Student: What is that phenylalanine on a strand of the target, lying between two helices of the binder? The target is an HTH LytTR-type domain-containing protein from Lactiplantibacillus, possibly just one domain of it, and the binder is a 93-residue minibinder.

Target: MRIVTEIIAKLVEPLITIQAPRQDAQLEALTTTVAQATEAVTLVGYRQQRVKRIPSYLIKRCYSANKKLYCEVVDEDEPYELHQPLYQVVQLLPVTLFLQISQAEIVRVASIKNFSLTKTGTYQVNLTDGTTTYASRRYTQRLRKEFLK

Starting binder: MSLRERLKEVLQEFADNVEDMLEEITGSVESSESFRDAVDKLADSFVSAVEDGSDFDSKAFLKEHSDDDDFEAFDFALIIATFKLYDALEELQ

Predicted complex (target, then binder):
């Protein structure tokens, strides 16, 4: 394996790129080791025949649907499937950047454009990309208690 | 544009986005005006902590500016505003 270091003055932070001829177990192990060494939070996403390590700064939201957990990624139209439960994802993601808004969903807070109170006491949360989702009142009240106590 | 100006701009844009909702719940422009004042102070406190190299005490700030009359939507909006500051700061680093 060859390691190449290149200075690119326009970068705002270091970038690690792992180039390989095929996806295999050795590549997955190497990627995991690098992610741990850099302290970057990453999730492993699955889509058809593709496996991707998704850094937290690319994650828009994670949500449960049809007994599966999905992850939406910046600049990608299709979500990745995550093979871990939501509560583990919530524990891994940066608590200053992500907010769990219901039992089924955690969102990047910067993506929240506005919200409104619905007739049933839930909040409709409108994201900057036009996505509409919902925050349960139980979770918004839980957040108030956690932040105000 | 300075860090302070950038963060205040982010929060004033958010205040614009929640203005109608806050006014509808209370029937008064005072609620949205109070929120704009609160997030302006939030940005100032956050920037001061960053410049001093200290941790921002979000709990103390939110407790001080929380509505004692249990205005849940105001408090939720203020919590979201706090998270937007952390995200905007990370984007600039």
């Amino acid at each position: 394996m060859r390691i190449v270091t290149e200075i690119i003055a326009k970068l705002v932070e270091p970038l690690i790129t792992i180039q390989a001829p095929r996806q295999d177990a050795q590549l997955e192990a190497l990627t995991t080791t690098v992610a741990q060494a850099t302290e970057a939070v990453t999730l492993v996403g699955y889509r058809q025949q593709r496996v991707k390590r998704i850094p937290s700064y690319l994650i828009k939201r994670c949500y449960s649907a049809n007994k599966k957990l999905y992850c939406e990624v910046v600049d990608e139209d299709e979500p990745y499937e995550l093979h871990q439960p939501l509560y583990q994802v919530v524990q891994l993601l940066p608590v200053t950047l992500f907010l769990q808004i219901s039992q089924a969903e955690i969102v990047r807070v910067a993506s929240i454009k506005n919200f409104s109170l619905t007739k049933t006491g839930t909040y409709q949360v409108n994201l900057t990309d036009g996505t509409t989702t919902y925050a349960s009142r139980r979770y918004t009240q839980r957040l108030r208690k956690e932040f105000l106590k | 544009m300075s860090l302070r100006e950038r963060l205040k701009e982010v929060l004033q844009e958010f205040a614009d986005n929640v203005e109608d909702m806050l006014e509808e719940i209370t029937g008064s422009v005072e609620s949205s005006e109070s929120f704009r004042d609160a997030v302006d102070k939030l940005a100032d406190s956050f920037v001061s902590a960053v410049e001093d190299g200290s941790d921002f005490d979000s709990k103390a700030f939110l407790k001080e500016h929380s509505d004692d009359d249990d205005f849940e939507a105001f408090d939720f909006a203020l919590i979201i505003a706090t998270f937007k500051l952390y995200d905007a700061l990370e984007e600039l680093q």

Tutor: That is the target's F115. The binder meets it with V18 and M21 from helix 1, and F76, A77 and I80 from helix 4. All structures here, and every gain or loss in binding, are computed and unconfirmed by measurement.

Student: The first step makes the mutations A73P, A77L and F83L in helix 4. What happens?

Tutor: Together they are predicted to weaken binding, so we keep the start as the working design. P73 leans on the target's Y123, which alanine only grazed, and L77 still meets F115. L83 retains T96, L99 and V109 but loses the phenylalanine's contacts with L97 and F147. Proline may also strain the helix, but no single mutation can be blamed.

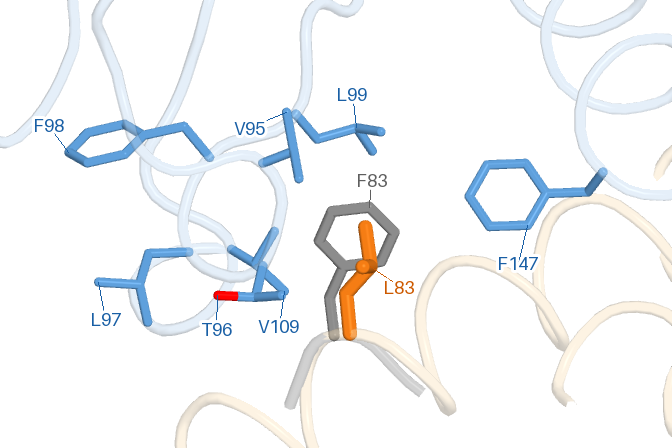
F83L near the target's T96, L97, L99, V109 and F147, with the old side chain gray, the new one orange and target residues blue. Each close-up shows one of several predicted models, with close polar atoms joined by dashes; some don't hold up in repeat predictions, and the text doesn't count them.

Student: What about A77P alone?

Tutor: It is expected to reduce affinity sharply, and the complex cannot be modelled reliably. A77 rests against the target's F115. Proline lacks the backbone NH that a helix uses for hydrogen bonding, so it probably distorts helix 4 where it crosses that ring.

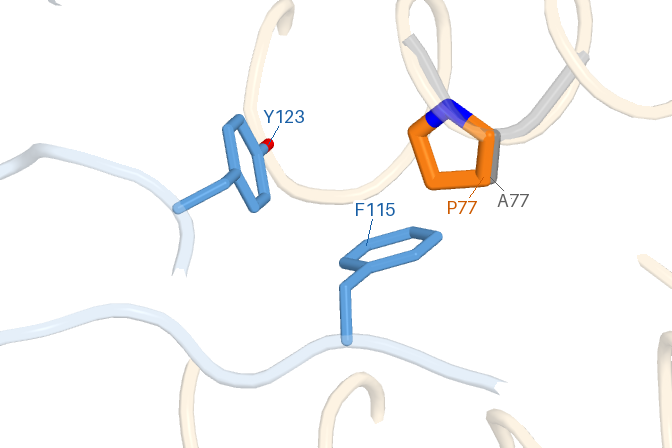
A77P beside the target's F115 and Y123.

Student: And K59I with I80L?

Tutor: This pair is predicted to weaken binding greatly, leaving the binder's placement uncertain. K59, in helix 3, hydrogen-bonds to the backbone of the target's K149, which an isoleucine side chain cannot do. I80 fits among V109, I112 and F115, and leucine branches differently. Either change could be responsible.

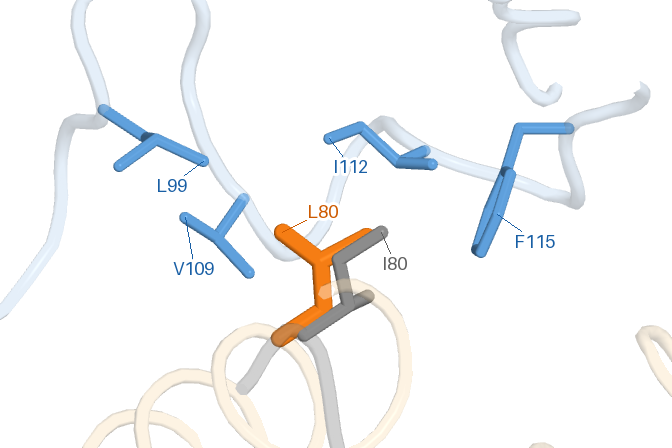
I80L with the target's L99, V109, I112 and F115.

Student: How do F76Q and K84W fare?

Tutor: They are expected to reduce affinity severely, again without a trustworthy structure. F76 lies against the target's F115 and T140, where glutamine would put a polar group into a largely nonpolar contact. K84 hydrogen-bonds to the backbone of A110 and I112, and a rigid tryptophan is unlikely to reproduce that.

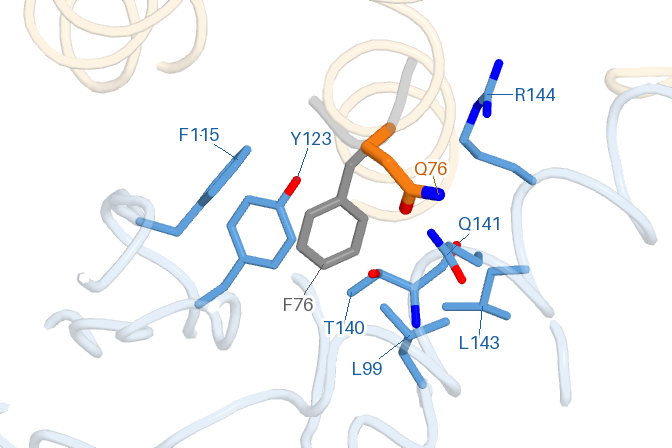
F76Q, with the variant laid onto the earlier design's pose, near the target's F115, Y123, T140 and L143.

Student: What does F83G do?

Tutor: It is predicted to strengthen binding greatly, and the variant becomes the working design. F83 contacted the target's T96, L97, L99, V109 and F147, whereas glycine only brushes T96, L97 and V109. Elsewhere, the binder's I79 gains L99 and E72 gains Y123, while D75 loses L148 and I79 loses its contact with R144. Perhaps the ring crowded this patch, and removing it lets helix 4 settle differently. The earlier leucine would have kept much of that bulk, though its companions obscure its effect.

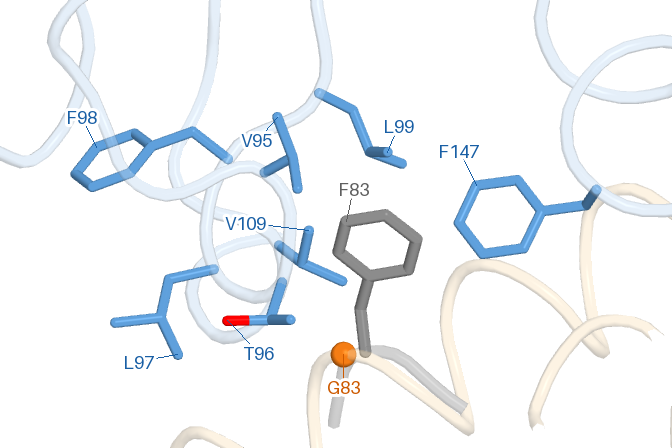
F83G facing the target's T96, L97, L99, V109 and F147.

Student: What follows from S66K and I80V?

Tutor: They are expected to reduce affinity substantially, so neither is kept. In the loop before helix 4, K66 touches the target's L148 as serine did. V80 holds V109 and I112 but no longer reaches F115. New contacts from the binder's I25 to L117 and A73 to Y123 apparently do not compensate. Both replacements of I80 so far accompany large predicted losses, suggesting that its shape matters, although neither comes alone.

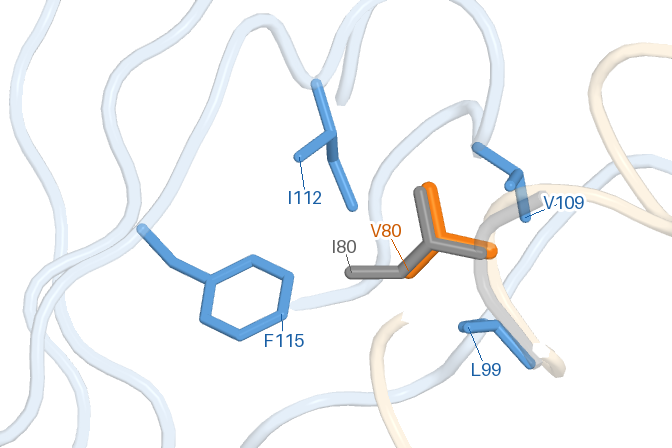
I80V among the target's V109, I112 and F115.

Student: And F76L by itself?

Tutor: Predicted affinity stays about the same, and the working design retains phenylalanine. Leucine preserves the contacts with the target's F115 and T140 and also meets Y123. A sizeable hydrophobic side chain seems sufficient here, with or without a ring.

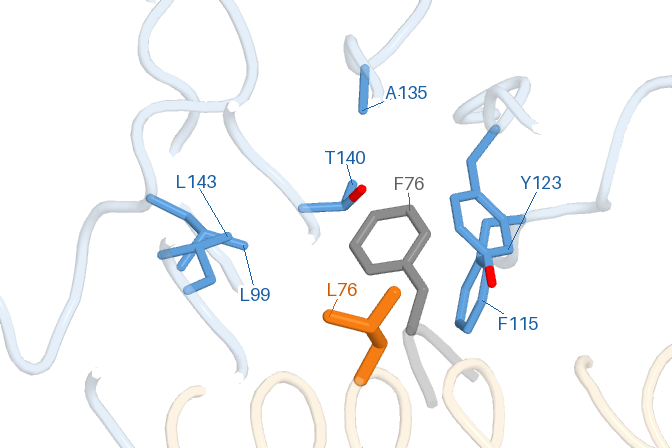
L76 in place of F76, near the target's F115, Y123, A135 and T140.

Student: What about L62V, A73D and D87E together?

Tutor: That combination is predicted to weaken binding. V62, in helix 3, still touches the target's F147, and D73 forms a hydrogen bond to Y123. E87 keeps the salt bridge to R108 and the contact with A110 but leaves L97. Meanwhile helix 1 loses contacts from N17 and V18 to the strand at K113 and N114. That loosening may contribute, but its cause is unclear.

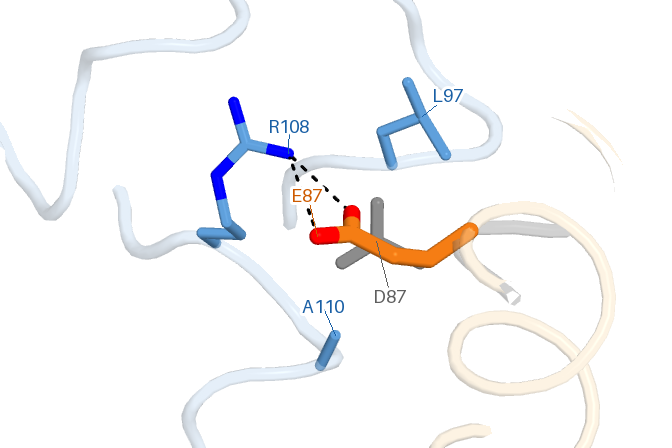
D87E beside the target's L97, R108 and A110.

Student: How does the binder respond to S58K, D70E and D87I?

Tutor: With these, affinity is expected to fall steeply. K58, in helix 3, reaches the target's F147, which serine hardly met. But the loop residue D70 loses its salt bridge to R144 on becoming glutamate, and I87, though it contacts L97, V109 and A110, cannot pair with R108. The binder's K84 also loses its hydrogen bond to A110. The new nonpolar contacts seem a poor exchange for those polar ones.

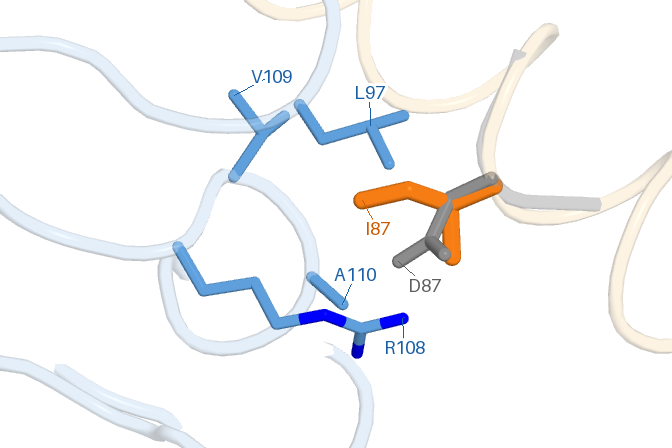
D87I, with the old binder laid onto the new pose, near the target's L97, R108, V109 and A110.

Student: What happens with N17R?

Tutor: This mutation is predicted to weaken binding drastically, and no dependable arrangement of the complex emerges. N17, in helix 1, lies against the target's K113 and hydrogen-bonds with the strand at K113 and N114. A short amide suits a close approach to backbone. Arginine is probably too long, and brings a positive charge beside a lysine.

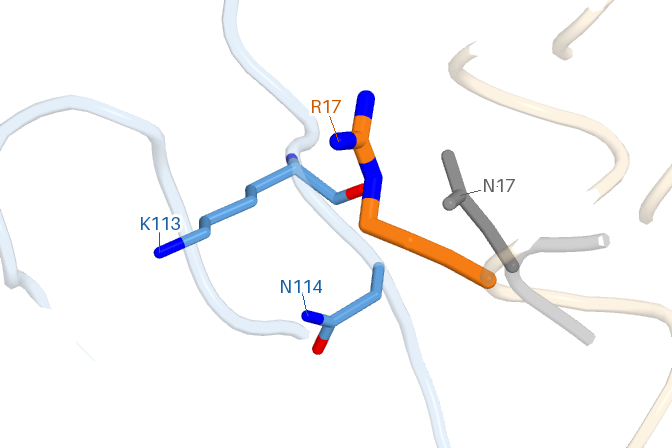
N17R next to the target's K113 and N114.

Student: And D52A with D87E?

Tutor: The pair is expected to enhance affinity, and both join F83G in the working design. Position 52, in helix 2, has no lasting contact with the target as either residue. E87 maintains the R108 salt bridge and the A110 contact while giving up L97, and the binder's S66 leaves L148. These contacts do not explain the gain. D87E also appeared in a combination predicted to weaken binding, so it cannot be credited alone.

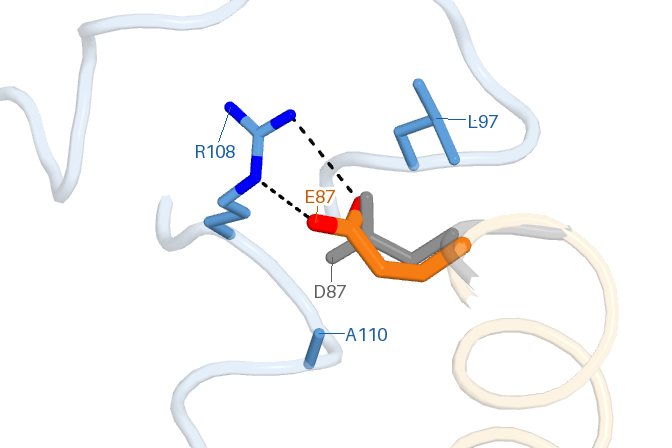
The D87E mutation with the target's L97, R108 and A110.

Student: What do S58A and F76L give?

Tutor: They are predicted to leave binding essentially unchanged, and are set aside. A58 loses serine's faint touch on the target's F147. L76 keeps F115, Y123 and T140 but falls short of A135, which the ring reaches in the working design. The binder's E72 loses its salt bridge to R137 and gains a hydrogen bond to Y123. Leucine again looks tolerated at 76.

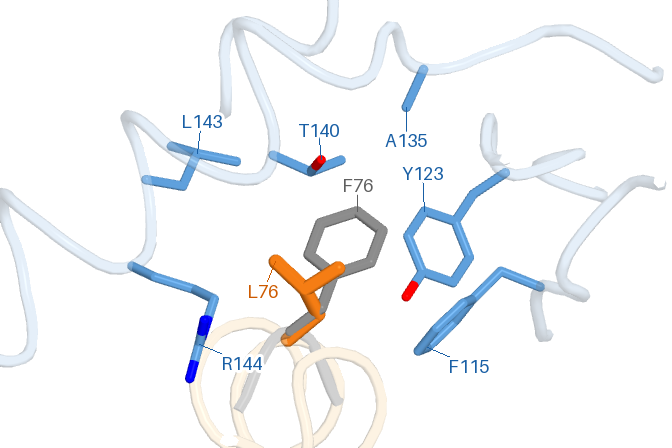
F76L among the target's F115, Y123, A135 and T140.

Student: How about E72Y and Y86S?

Tutor: They are expected to reduce affinity markedly, and where the binder would sit is uncertain. E72, early in helix 4, touches the target's Y123, forms a salt bridge with R137 and hydrogen-bonds to T140. Tyrosine removes that negative charge. Farther along, Y86 covers T96, which serine is probably too small to do. Their shares of the loss cannot be separated.

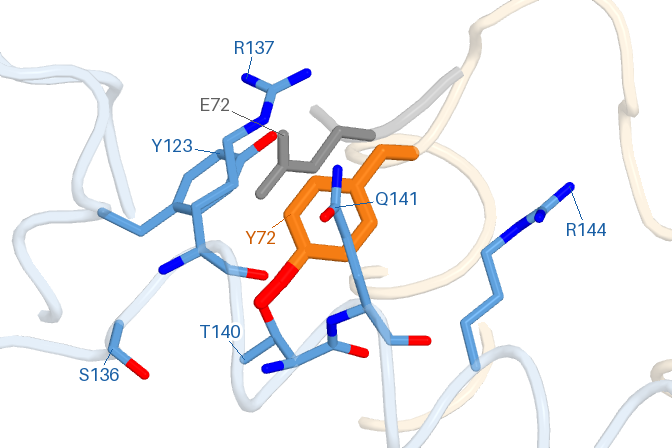
E72Y near the target's Y123, R137, T140 and Q141.

Student: What comes of V29P, S45E and A73D?

Tutor: The three are predicted to weaken binding. Positions 29 and 45, in helix 2, stay clear of the target before and after. In the working design, A73 nestles against the target's Y123 and hydrogen-bonds to it through the binder's backbone. D73 keeps the contact but makes its hydrogen bond through the side chain instead.

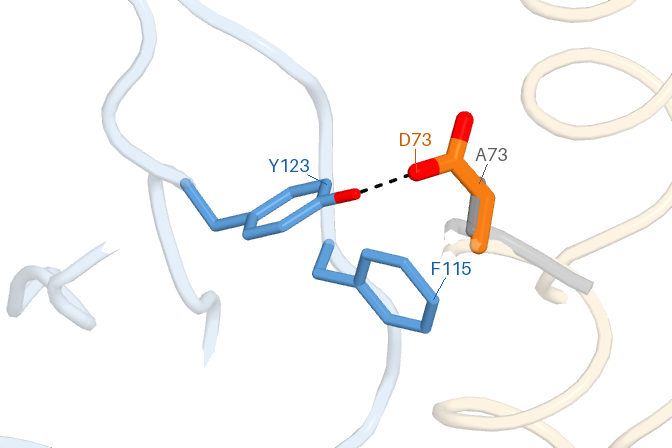
A73D beside the target's F115 and Y123.

Student: And A73D on its own?

Tutor: Alone, it is expected to reduce affinity greatly. D73 again hydrogen-bonds to the target's Y123 in place of the backbone, and neighboring E72 trades its bond to T140 for one to Q141. Partly burying a charge beside aromatic rings may cost more than the new bond repays. All three variants with D73 are predicted to weaken binding, though the contacts leave unexplained why the loss is milder in combination.

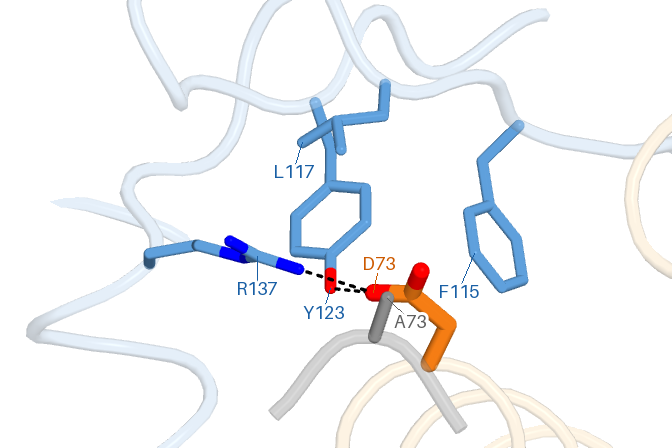
A73D with the target's F115, L117, Y123 and R137.

Student: What about L11A, L89Y and E91R?

Tutor: These are predicted to strengthen binding, and all enter the working design. Position 11 in helix 1 and position 89 in helix 4 make no persistent target contact, before or after. E91 made none either, and R91 comes near the target's R108, a like charge that would ordinarily repel it. The contacts offer no explanation, and an effect on the binder's own fold is only a guess.

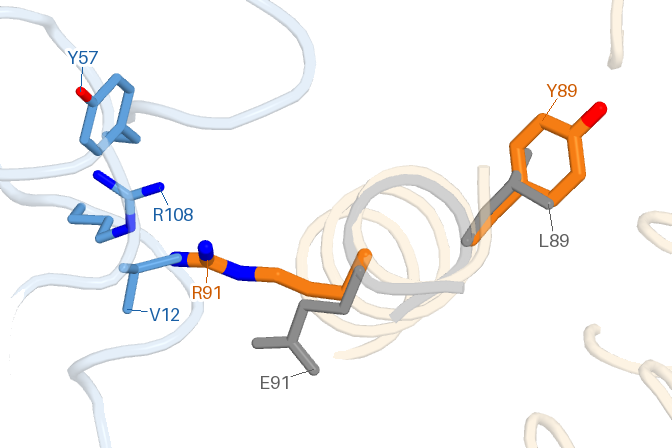
E91R and L89Y, shown with the target's V12, Y57 and R108.

Student: Which design comes out best overall?

Tutor: This last one, carrying L11A, D52A, F83G, D87E, L89Y and E91R. Its interface is modelled with confidence, and it is expected to bind far more strongly than the start.

Final binder: MSLRERLKEVAQEFADNVEDMLEEITGSVESSESFRDAVDKLADSFVSAVEAGSDFDSKAFLKEHSDDDDFEAFDFALIIATGKLYEAYERLQ

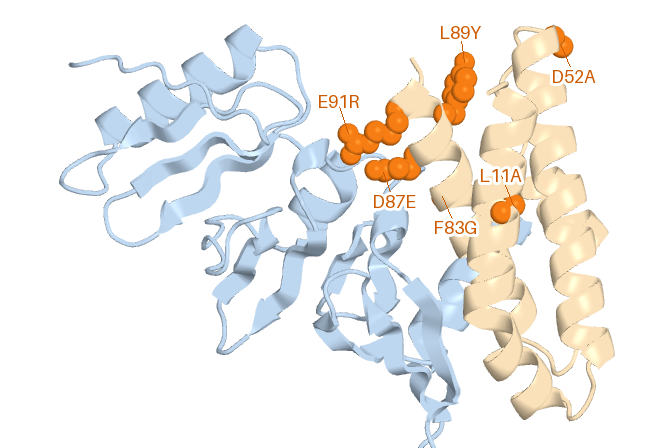
The whole final complex, with the target pale blue, the binder pale orange and side chains that differ from the start as orange spheres.

Student: So what does this target want from a binder?

Tutor: The predictions favor hydrophobic cover around the target's F115, supplied by V18, M21, A77, isoleucine at 80, and phenylalanine or leucine at 76. Nearby, I79 meets L99, L143 and F147. They favor glycine over phenylalanine at 83, facing T96, L97 and V109, and a small, uncharged residue at 73 against Y123.

Around this core, the preferred designs keep N17 and K84 for hydrogen bonds to the target's backbone, and acids opposite its arginines: E72 for R137, D75 for R144, and glutamate or aspartate at 87 for R108. The clearest things to avoid are arginine at 17, aspartate at 73 and proline at 77. Replacing I80, removing the charge at 72, 84 or 87, and altering K59, D70 or Y86 also look risky, though that evidence comes only from combined mutations.